# Tuning a minibinder against A1C_06705

The target is nucleoid-associated protein A1C_06705 from Rickettsia akari.

Target sequence: MVNFNQFLKQAQSMQKKMQEAQEQMANARYTGKAGGGLVEIIITGKGEVAKISIDESLLKSEEKEMLEDLIKVAFNDAKQKCDEDSQNSLSGALNGMSLPPGFKMPF

Starting binder sequence: MTVEEAIALLEDVLKNDAGELTPSQLRFFRFLRRFLKNLGQNPNIDDIRVLIRYGLKHKKTLLPENAPVIQKAVDVLEEKVAEKEAQ

Predicted starting complex, target first:
């Protein structure tokens, strides 16, 4: 039978580890690139755009459609890196914890 | 066709036939050459698809002697897409 005090301590330790992982990720930065680097977007772990960089050759009216497509690619590239890092950080924070039977993640 | 052969064809047009290109076509030939030179950095598949889309778009307005150069570059990029989709 699970000791209630041990269960509570393990749950609190897990919650603390998750909070620390989330705080580290909120400060992280992820760079997405498109067009061989002609467009670069940096986002934070909170999903906020920190920087947009666009090569001047794309600032001609004829290049509007291509620029819009490259912006989407650069942002989604950054988001994919962020999502992958988030998965790895959560896995690392949970490693070495014992979960009691029936315990569910708080998120 | 190899990546190097496609680059060589693009460079030949840029060196010898740039006057046959509109400013937008010229910018795209330079983008495409640079993109192909850096293909070993394993760009995102959607980035490659953008280059294919605009390569085919420019092909429609190029002079007949220059259109095959874009098509060969597009063919190289499509091989790369197929490679990534097979993984």
């Amino acid at each position: 039978m699970v000791n209630f005090n041990q269960f509570l301590k393990q749950a609190q330790s897990m919650q603390k580890k998750m909070q620390e992982a989330q705080e580290q990720m909120a400060n992280a930065r992820y760079t997405g690139k498109a067009g061989g680097g002609l467009v670069e977007i940096i986002i934070t772990g909170k999903g906020e755009v920190a920087k947009i960089s666009i090569d001047e050759s794309l600032l001609k009216s004829e290049e509007k459609e291509m620029l819009e497509d490259l912006i989407k690619v650069a942002f989604n590239d950054a988001k994919q890196k962020c999502d992958e890092d988030s998965q790895n950080s959560l896995s690392g924070a949970l490693n070495g914890m014992s979960l009691p039977p029936g315990f569910k993640m708080p998120f | 066709m190899t990546v190097e052969e496609a680059i060589a064809l693009l460079e030949d047009v840029l060196k010898n036939d740039a006057g046959e290109l509109t400013p937008s076509q010229l910018r795209f030939f330079r983008f495409l050459r640079r993109f192909l030179k850096n293909l070993g950095q394993n760009p995102n598949i959607d980035d490659i698809r953008v280059l294919i889309r605009y390569g085919l778009k420019h092909k429609k307005t190029l002079l007949p002697e220059n259109a095959p150069v874009i098509q060969k570059a597009v063919d190289v990029l499509e091989e790369k897409v197929a490679e990534k989709e097979a993984q």

All structures and binding effects here are a prediction model's presumably reasonable guesses, not measurements.

## Helices 2 and 3

Q: In the starting binder, our first baseline, R27 forms salt bridges with target E62 and E63, and F28 touches target M66. V50 rests on target D69 and L70, and Y54 on target E65, M66 and D69. True or false: R27Y+F28I+V50D+Y54L strengthens binding?

A: False. Predicted binding is far weaker, and the baseline stays. The variant cannot be placed reliably on the target. Losing R27's charge and putting an aspartate beside target D69 are plausible causes, but no single substitution can be blamed.

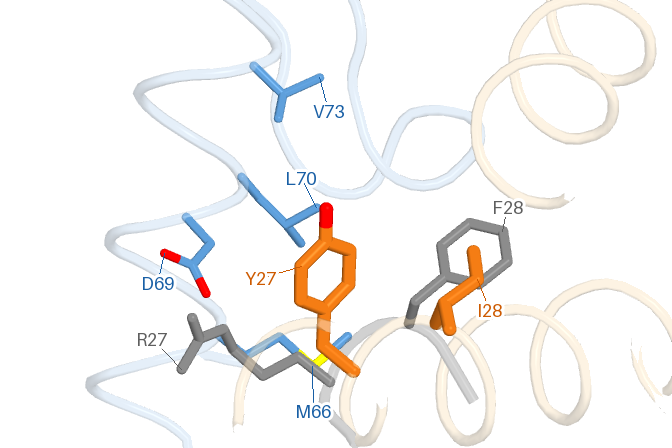
R27Y+F28I, with the old binder overlaid on the new pose, old side chains in gray, new ones in orange, and target M66, D69, L70 and V73 in blue. Only one of the repeated predictions is pictured each time, with dashes for its possible hydrogen bonds; the discussion ignores those that don't recur across predictions.

Q: Y54, on binder helix 3, hydrogen bonds to target D69 and to the backbone of target E65 and M66. How does Y54W stack up against the baseline?

A: Behind it in predicted binding, so it is dropped. Tryptophan still touches target E65 and M66 and bonds to D69, but the backbone bonds are gone. Its bulk may suit this spot poorly, despite new contacts elsewhere, including a hydrogen bond from binder N44 to target D77.

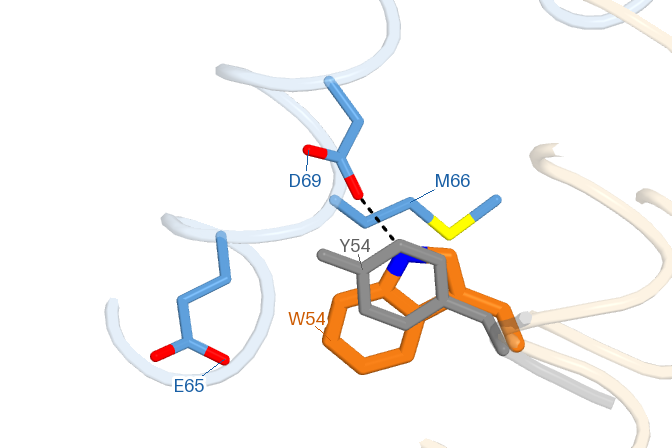
Y54W beside target E65, M66 and D69.

Q: S24, on binder helix 2, hydrogen bonds to target E63. Is there any binding benefit from S24H?

A: Yes, a predicted benefit, and this becomes the baseline. Histidine keeps the bond and also leans against target E62, so its longer reach may help here.

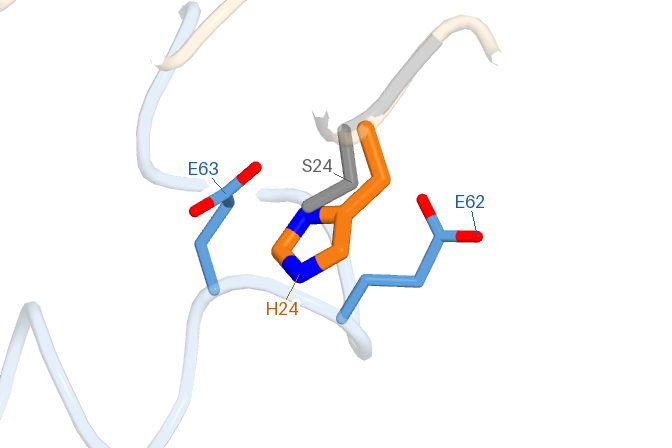
S24H beside target E62 and E63.

Q: F31, on binder helix 2, nestles against target L38, S57, L58 and M66. Is F31L good or bad news for binding?

A: Bad news: predicted binding suffers, and F31 stays. Leucine reaches target L38 and M66 but misses S57 and L58, while several neighboring contacts shift. The broad aromatic ring probably fills this largely hydrophobic patch better.

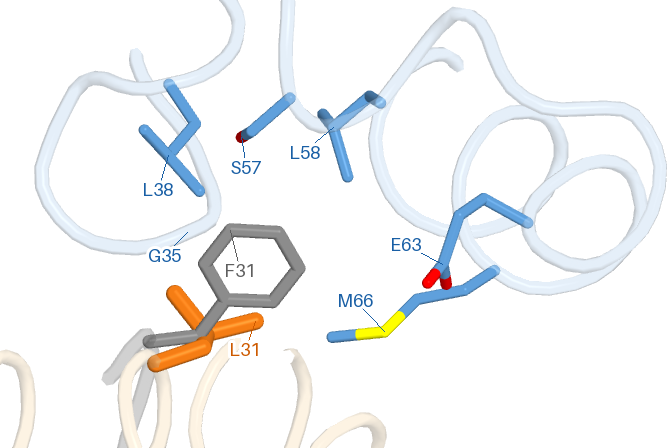
F31L with target L38, S57, L58 and M66.

Q: Back on helix 3, binder Y54 lies against target E65, M66 and D69, hydrogen bonding to each. True or false: Y54H strengthens binding?

A: True. Predicted binding improves, and H54 joins the baseline. Histidine touches target E65 and M66 and bonds to D69, while binder L51 now meets target M66. Tryptophan makes the same direct contacts as histidine, so those cannot explain the gain. Perhaps the smaller ring lets the helix settle more comfortably.

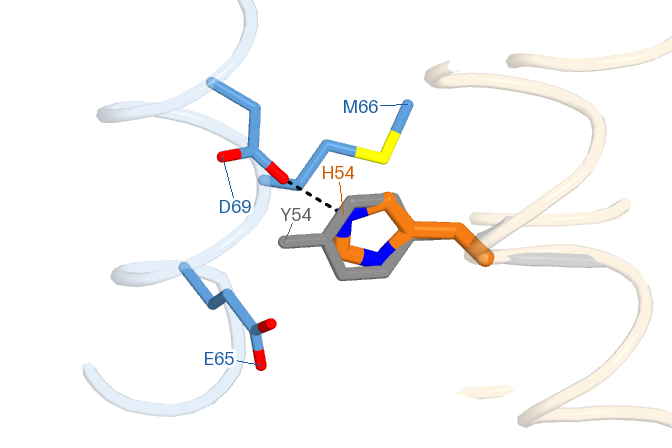
Y54H beside target E65, M66 and D69.

## The target's acidic stretch and glycine loop

Q: Binder H24 contacts target E62 and E63, and N44, in a binder loop, hydrogen bonds to target Q80. On helix 3, L51 touches target M66 and R53 pairs with target D69. How does H24S+N44P+L51F+R53K compare with the baseline?

A: Slightly ahead in predicted binding, and all four substitutions carry forward. S24 keeps the bond to target E63, and P44 only grazes target V73 and D77. F51 spans target G35 and M66, while K53 forms salt bridges with target E65 and D69. Fuller packing at position 51 may help, but this variant does not isolate it.

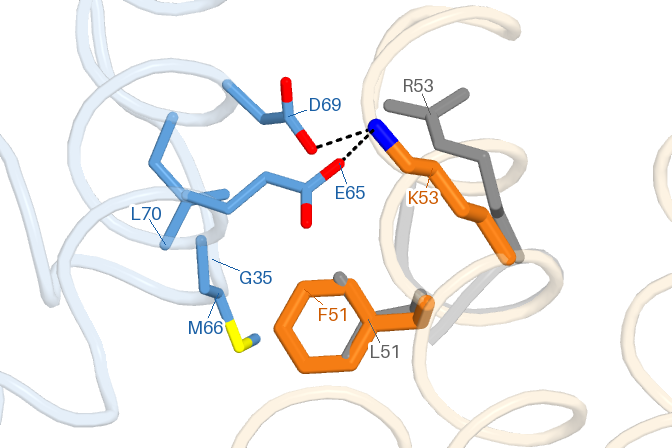
L51F+R53K with target G35, E65, M66, D69 and L70.

Q: Binder R27 pairs with target E62 and E63, and K53 with target E65 and D69. On helix 2, R34 engages target G36, G37, L38 and D55, and N38 touches target G36. Does R27D+R34S+N38Q+K53H bring any binding benefit?

A: None. It is a slight predicted liability and is set aside. D27 pairs with target K60 but sits near the like-charged E63, and S34 has no lasting contact. Q38 bonds to the backbone of target G36, and H53 to target E65. Removing positive charge opposite an acidic surface is a likely cost, though the individual effects are entangled.

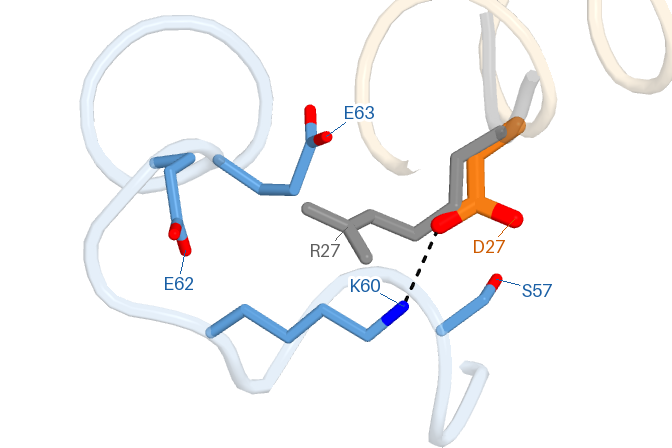
R27D with target S57, K60, E62 and E63.

Q: Binder K53 bridges target E65 and D69. Is going back to arginine with K53R good or bad news?

A: Neutral news for predicted binding, so K53 stays. Arginine pairs only with target D69, suggesting that either positive side chain will do and that R53K contributes little to the earlier combined gain.

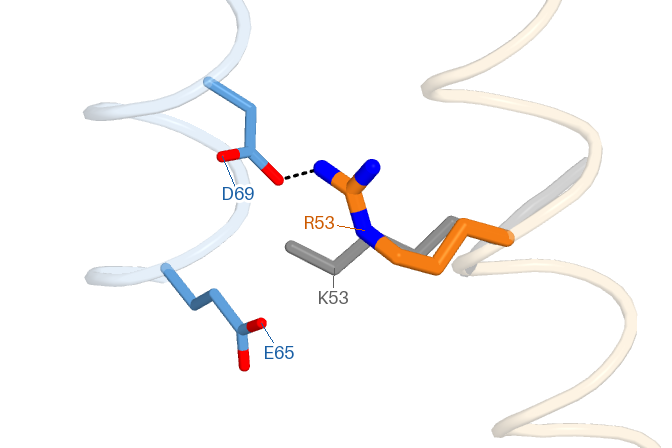
K53R beside target E65 and D69.

Q: Binder position 24 is serine again, hydrogen bonded to target E63. True or false: S24H strengthens binding in this baseline?

A: False. Predicted binding is essentially unchanged, and S24 remains. Histidine adds the same contact with target E62 as before, so its contacts do not explain the different outcome. Its value seems to depend on the rest of the binder.

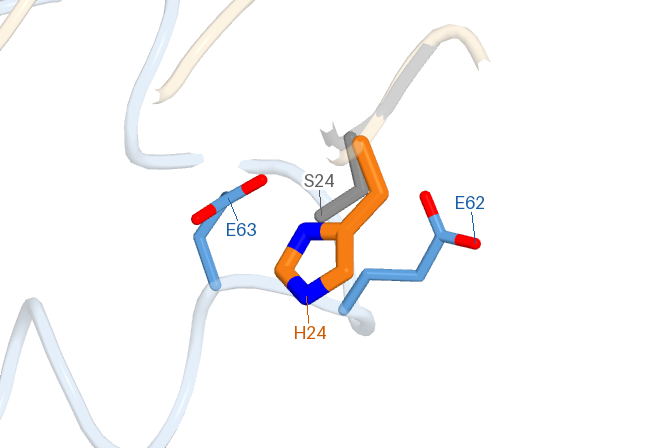
S24H with target E62 and E63.

Q: Binder N38 touches target G36, while D47, on helix 3, rests on target A34 and V73 and bonds to the backbone of target G35. P68 and E78, on binder helix 4, make no consistent contact. Where does N38S+D47A+P68E+E78K stand against the baseline?

A: Roughly level in predicted binding, and it is not adopted. S38 merely brushes target G36, A47 skims target V73, and E68 and K78 stay off the interface. The lost contacts may matter little, or be offset by changes such as binder P44 settling onto target D77.

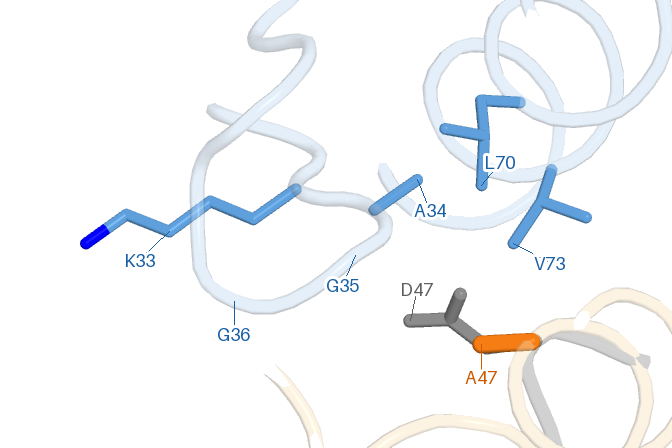
D47A with target K33, A34, G35, G36, L70 and V73.

Q: Binder R34 bonds to the backbone of target G36 and G37, lies against target G37 and L38, and pairs with target D55. Any binding benefit from R34S alone?

A: No predicted benefit and no harm, so the baseline holds. Serine gives up all those contacts, and binder N38 leaves target G36, while P44 moves onto target D77. Polar contacts often gain little over interactions with water, which may be why R34 appears dispensable.

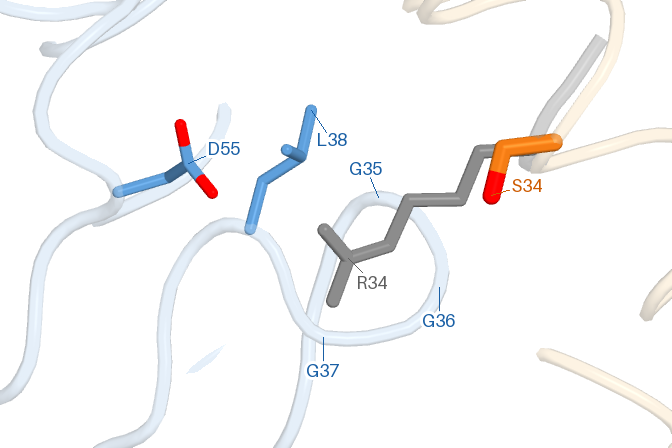
R34S with target G35, G36, G37, L38 and D55.

## Around target L38 and M66

Q: Binder F31 covers target L38, S57, L58 and M66. Is F31I good or bad news for binding?

A: Bad news: modelled binding weakens, and the baseline keeps F31. Like leucine, isoleucine retains target L38 and M66 but loses S57 and L58. Binder R34 and N38 also shed contacts with the target's glycine loop. Hydrophobicity alone seems insufficient without the ring's size and shape.

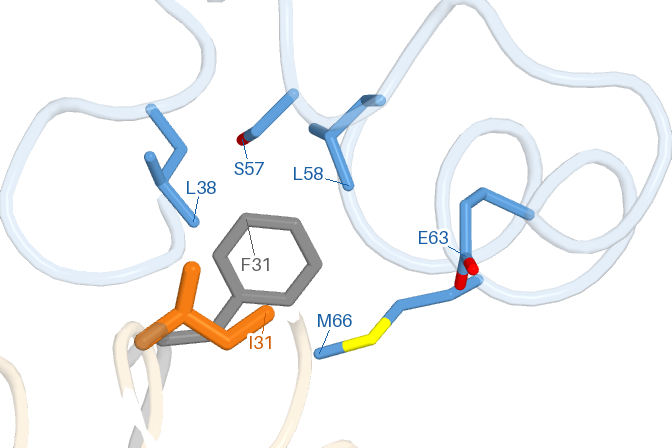
F31I with target L38, S57, L58, E63 and M66.

Q: One turn away on helix 2, binder F28 touches target M66. True or false: F28L strengthens binding?

A: False. Computed binding hardly moves, and F28 stays. Leucine has no persistent target contact, while binder F51 gains one with target L70. Binder F31, F51 and H54 may already cover target M66 well enough.

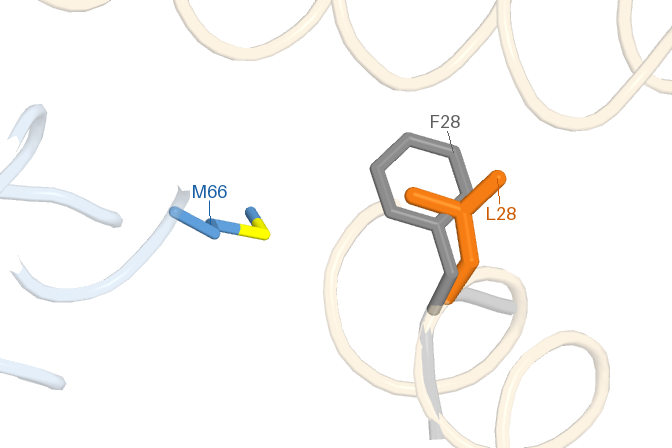
F28L beside target M66.

Q: Binder N38 sits against target G36. How does N38I measure up to the baseline?

A: About level in predicted binding, so N38 is retained. Isoleucine rests on the same glycine. With no target side chain to complement, this position probably has little preference between polar and nonpolar residues.

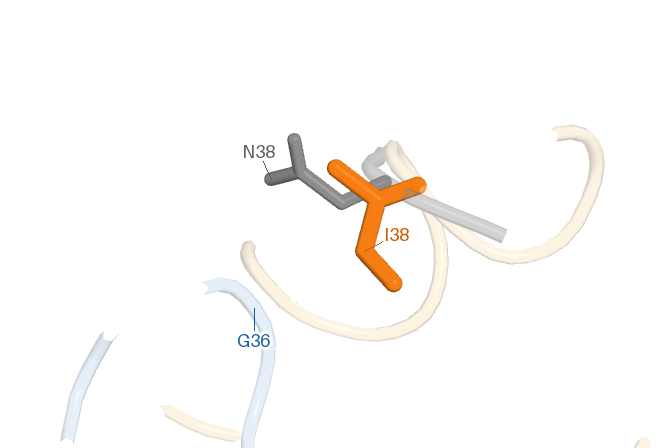
N38I beside target G36.

Q: Binder H54 touches target E65 and M66 and hydrogen bonds to target D69. Is there anything to gain from H54R?

A: Neither gain nor loss is predicted, and H54 stays. Arginine keeps target M66 and trades the D69 bond for a salt bridge with E65, while binder S24 loses its bond to target E63. A flexible chain may, like a small ring, fit where the larger rings of tyrosine and tryptophan do less well.

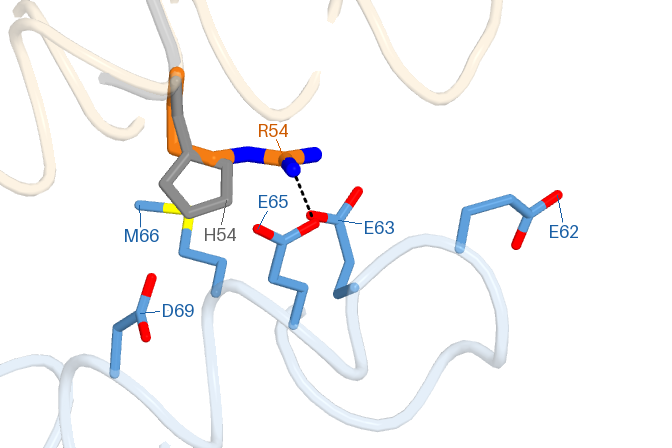
H54R with target E62, E63, E65, M66 and D69.

Q: The ring of binder F31 lies across target L38, S57, L58 and M66. Is F31D good or bad news for binding?

A: Bad news: predicted binding falls, and the variant is dropped. Aspartate touches target L38 and hydrogen bonds to S57, but loses L58 and M66 and brings its negative charge near target D55. Reduced packing, as with leucine and isoleucine, is the likely cause, perhaps joined by repulsion.

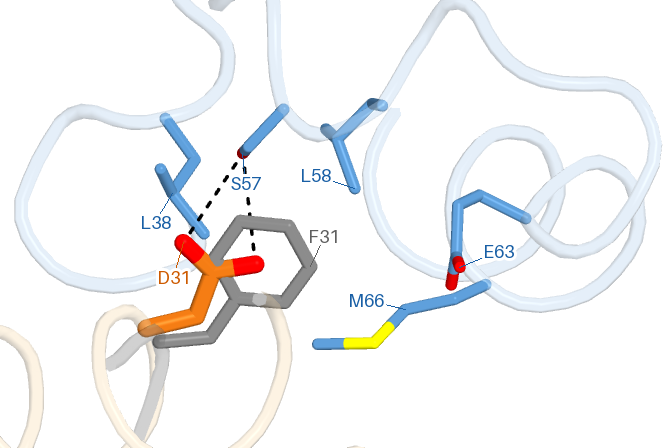
F31D with target L38, S57, L58, E63 and M66.

## The whole interface

The best design overall is the starting binder with N44P+L51F+R53K+Y54H. It is predicted to bind far better than the start, with a confidently modelled interface.

Final sequence: MTVEEAIALLEDVLKNDAGELTPSQLRFFRFLRRFLKNLGQNPPIDDIRVFIKHGLKHKKTLLPENAPVIQKAVDVLEEKVAEKEAQ

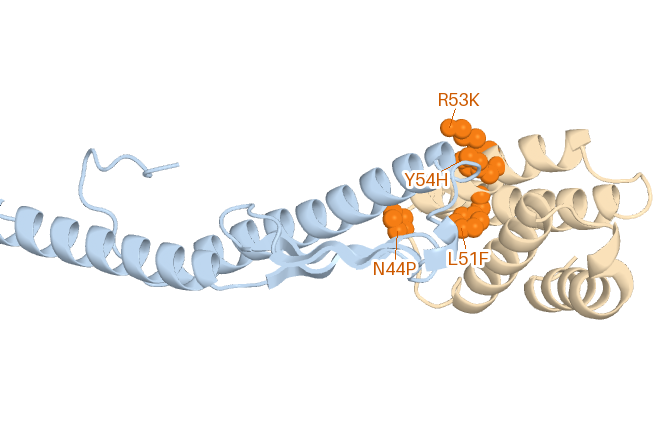
The final complex, with the target in pale blue, the binder in pale orange and side chains that differ from the start as orange spheres.

The predictions most clearly favor phenylalanine at binder position 31, covering target L38, S57, L58 and M66. Binder V50 and F51 extend the hydrophobic surface, though neither is tested alone. At position 54, histidine is favored for touching target M66 while engaging its acidic neighbors, and arginine does about as well.

Around this core, the best design meets target E62, E63, E65 and D69 with positive side chains: R27, K57, and a lysine at 53 that arginine can replace. Serine or histidine suits binder position 24, and positions 28, 34 and 38 tolerate the single substitutions tried.

The predictions argue against smaller aliphatic or acidic residues at binder position 31 and large aromatic rings at 54. More tentatively, since the evidence comes from combined substitutions, they also discourage aspartate at positions 27 and 50, where it would face the target's own negative charges.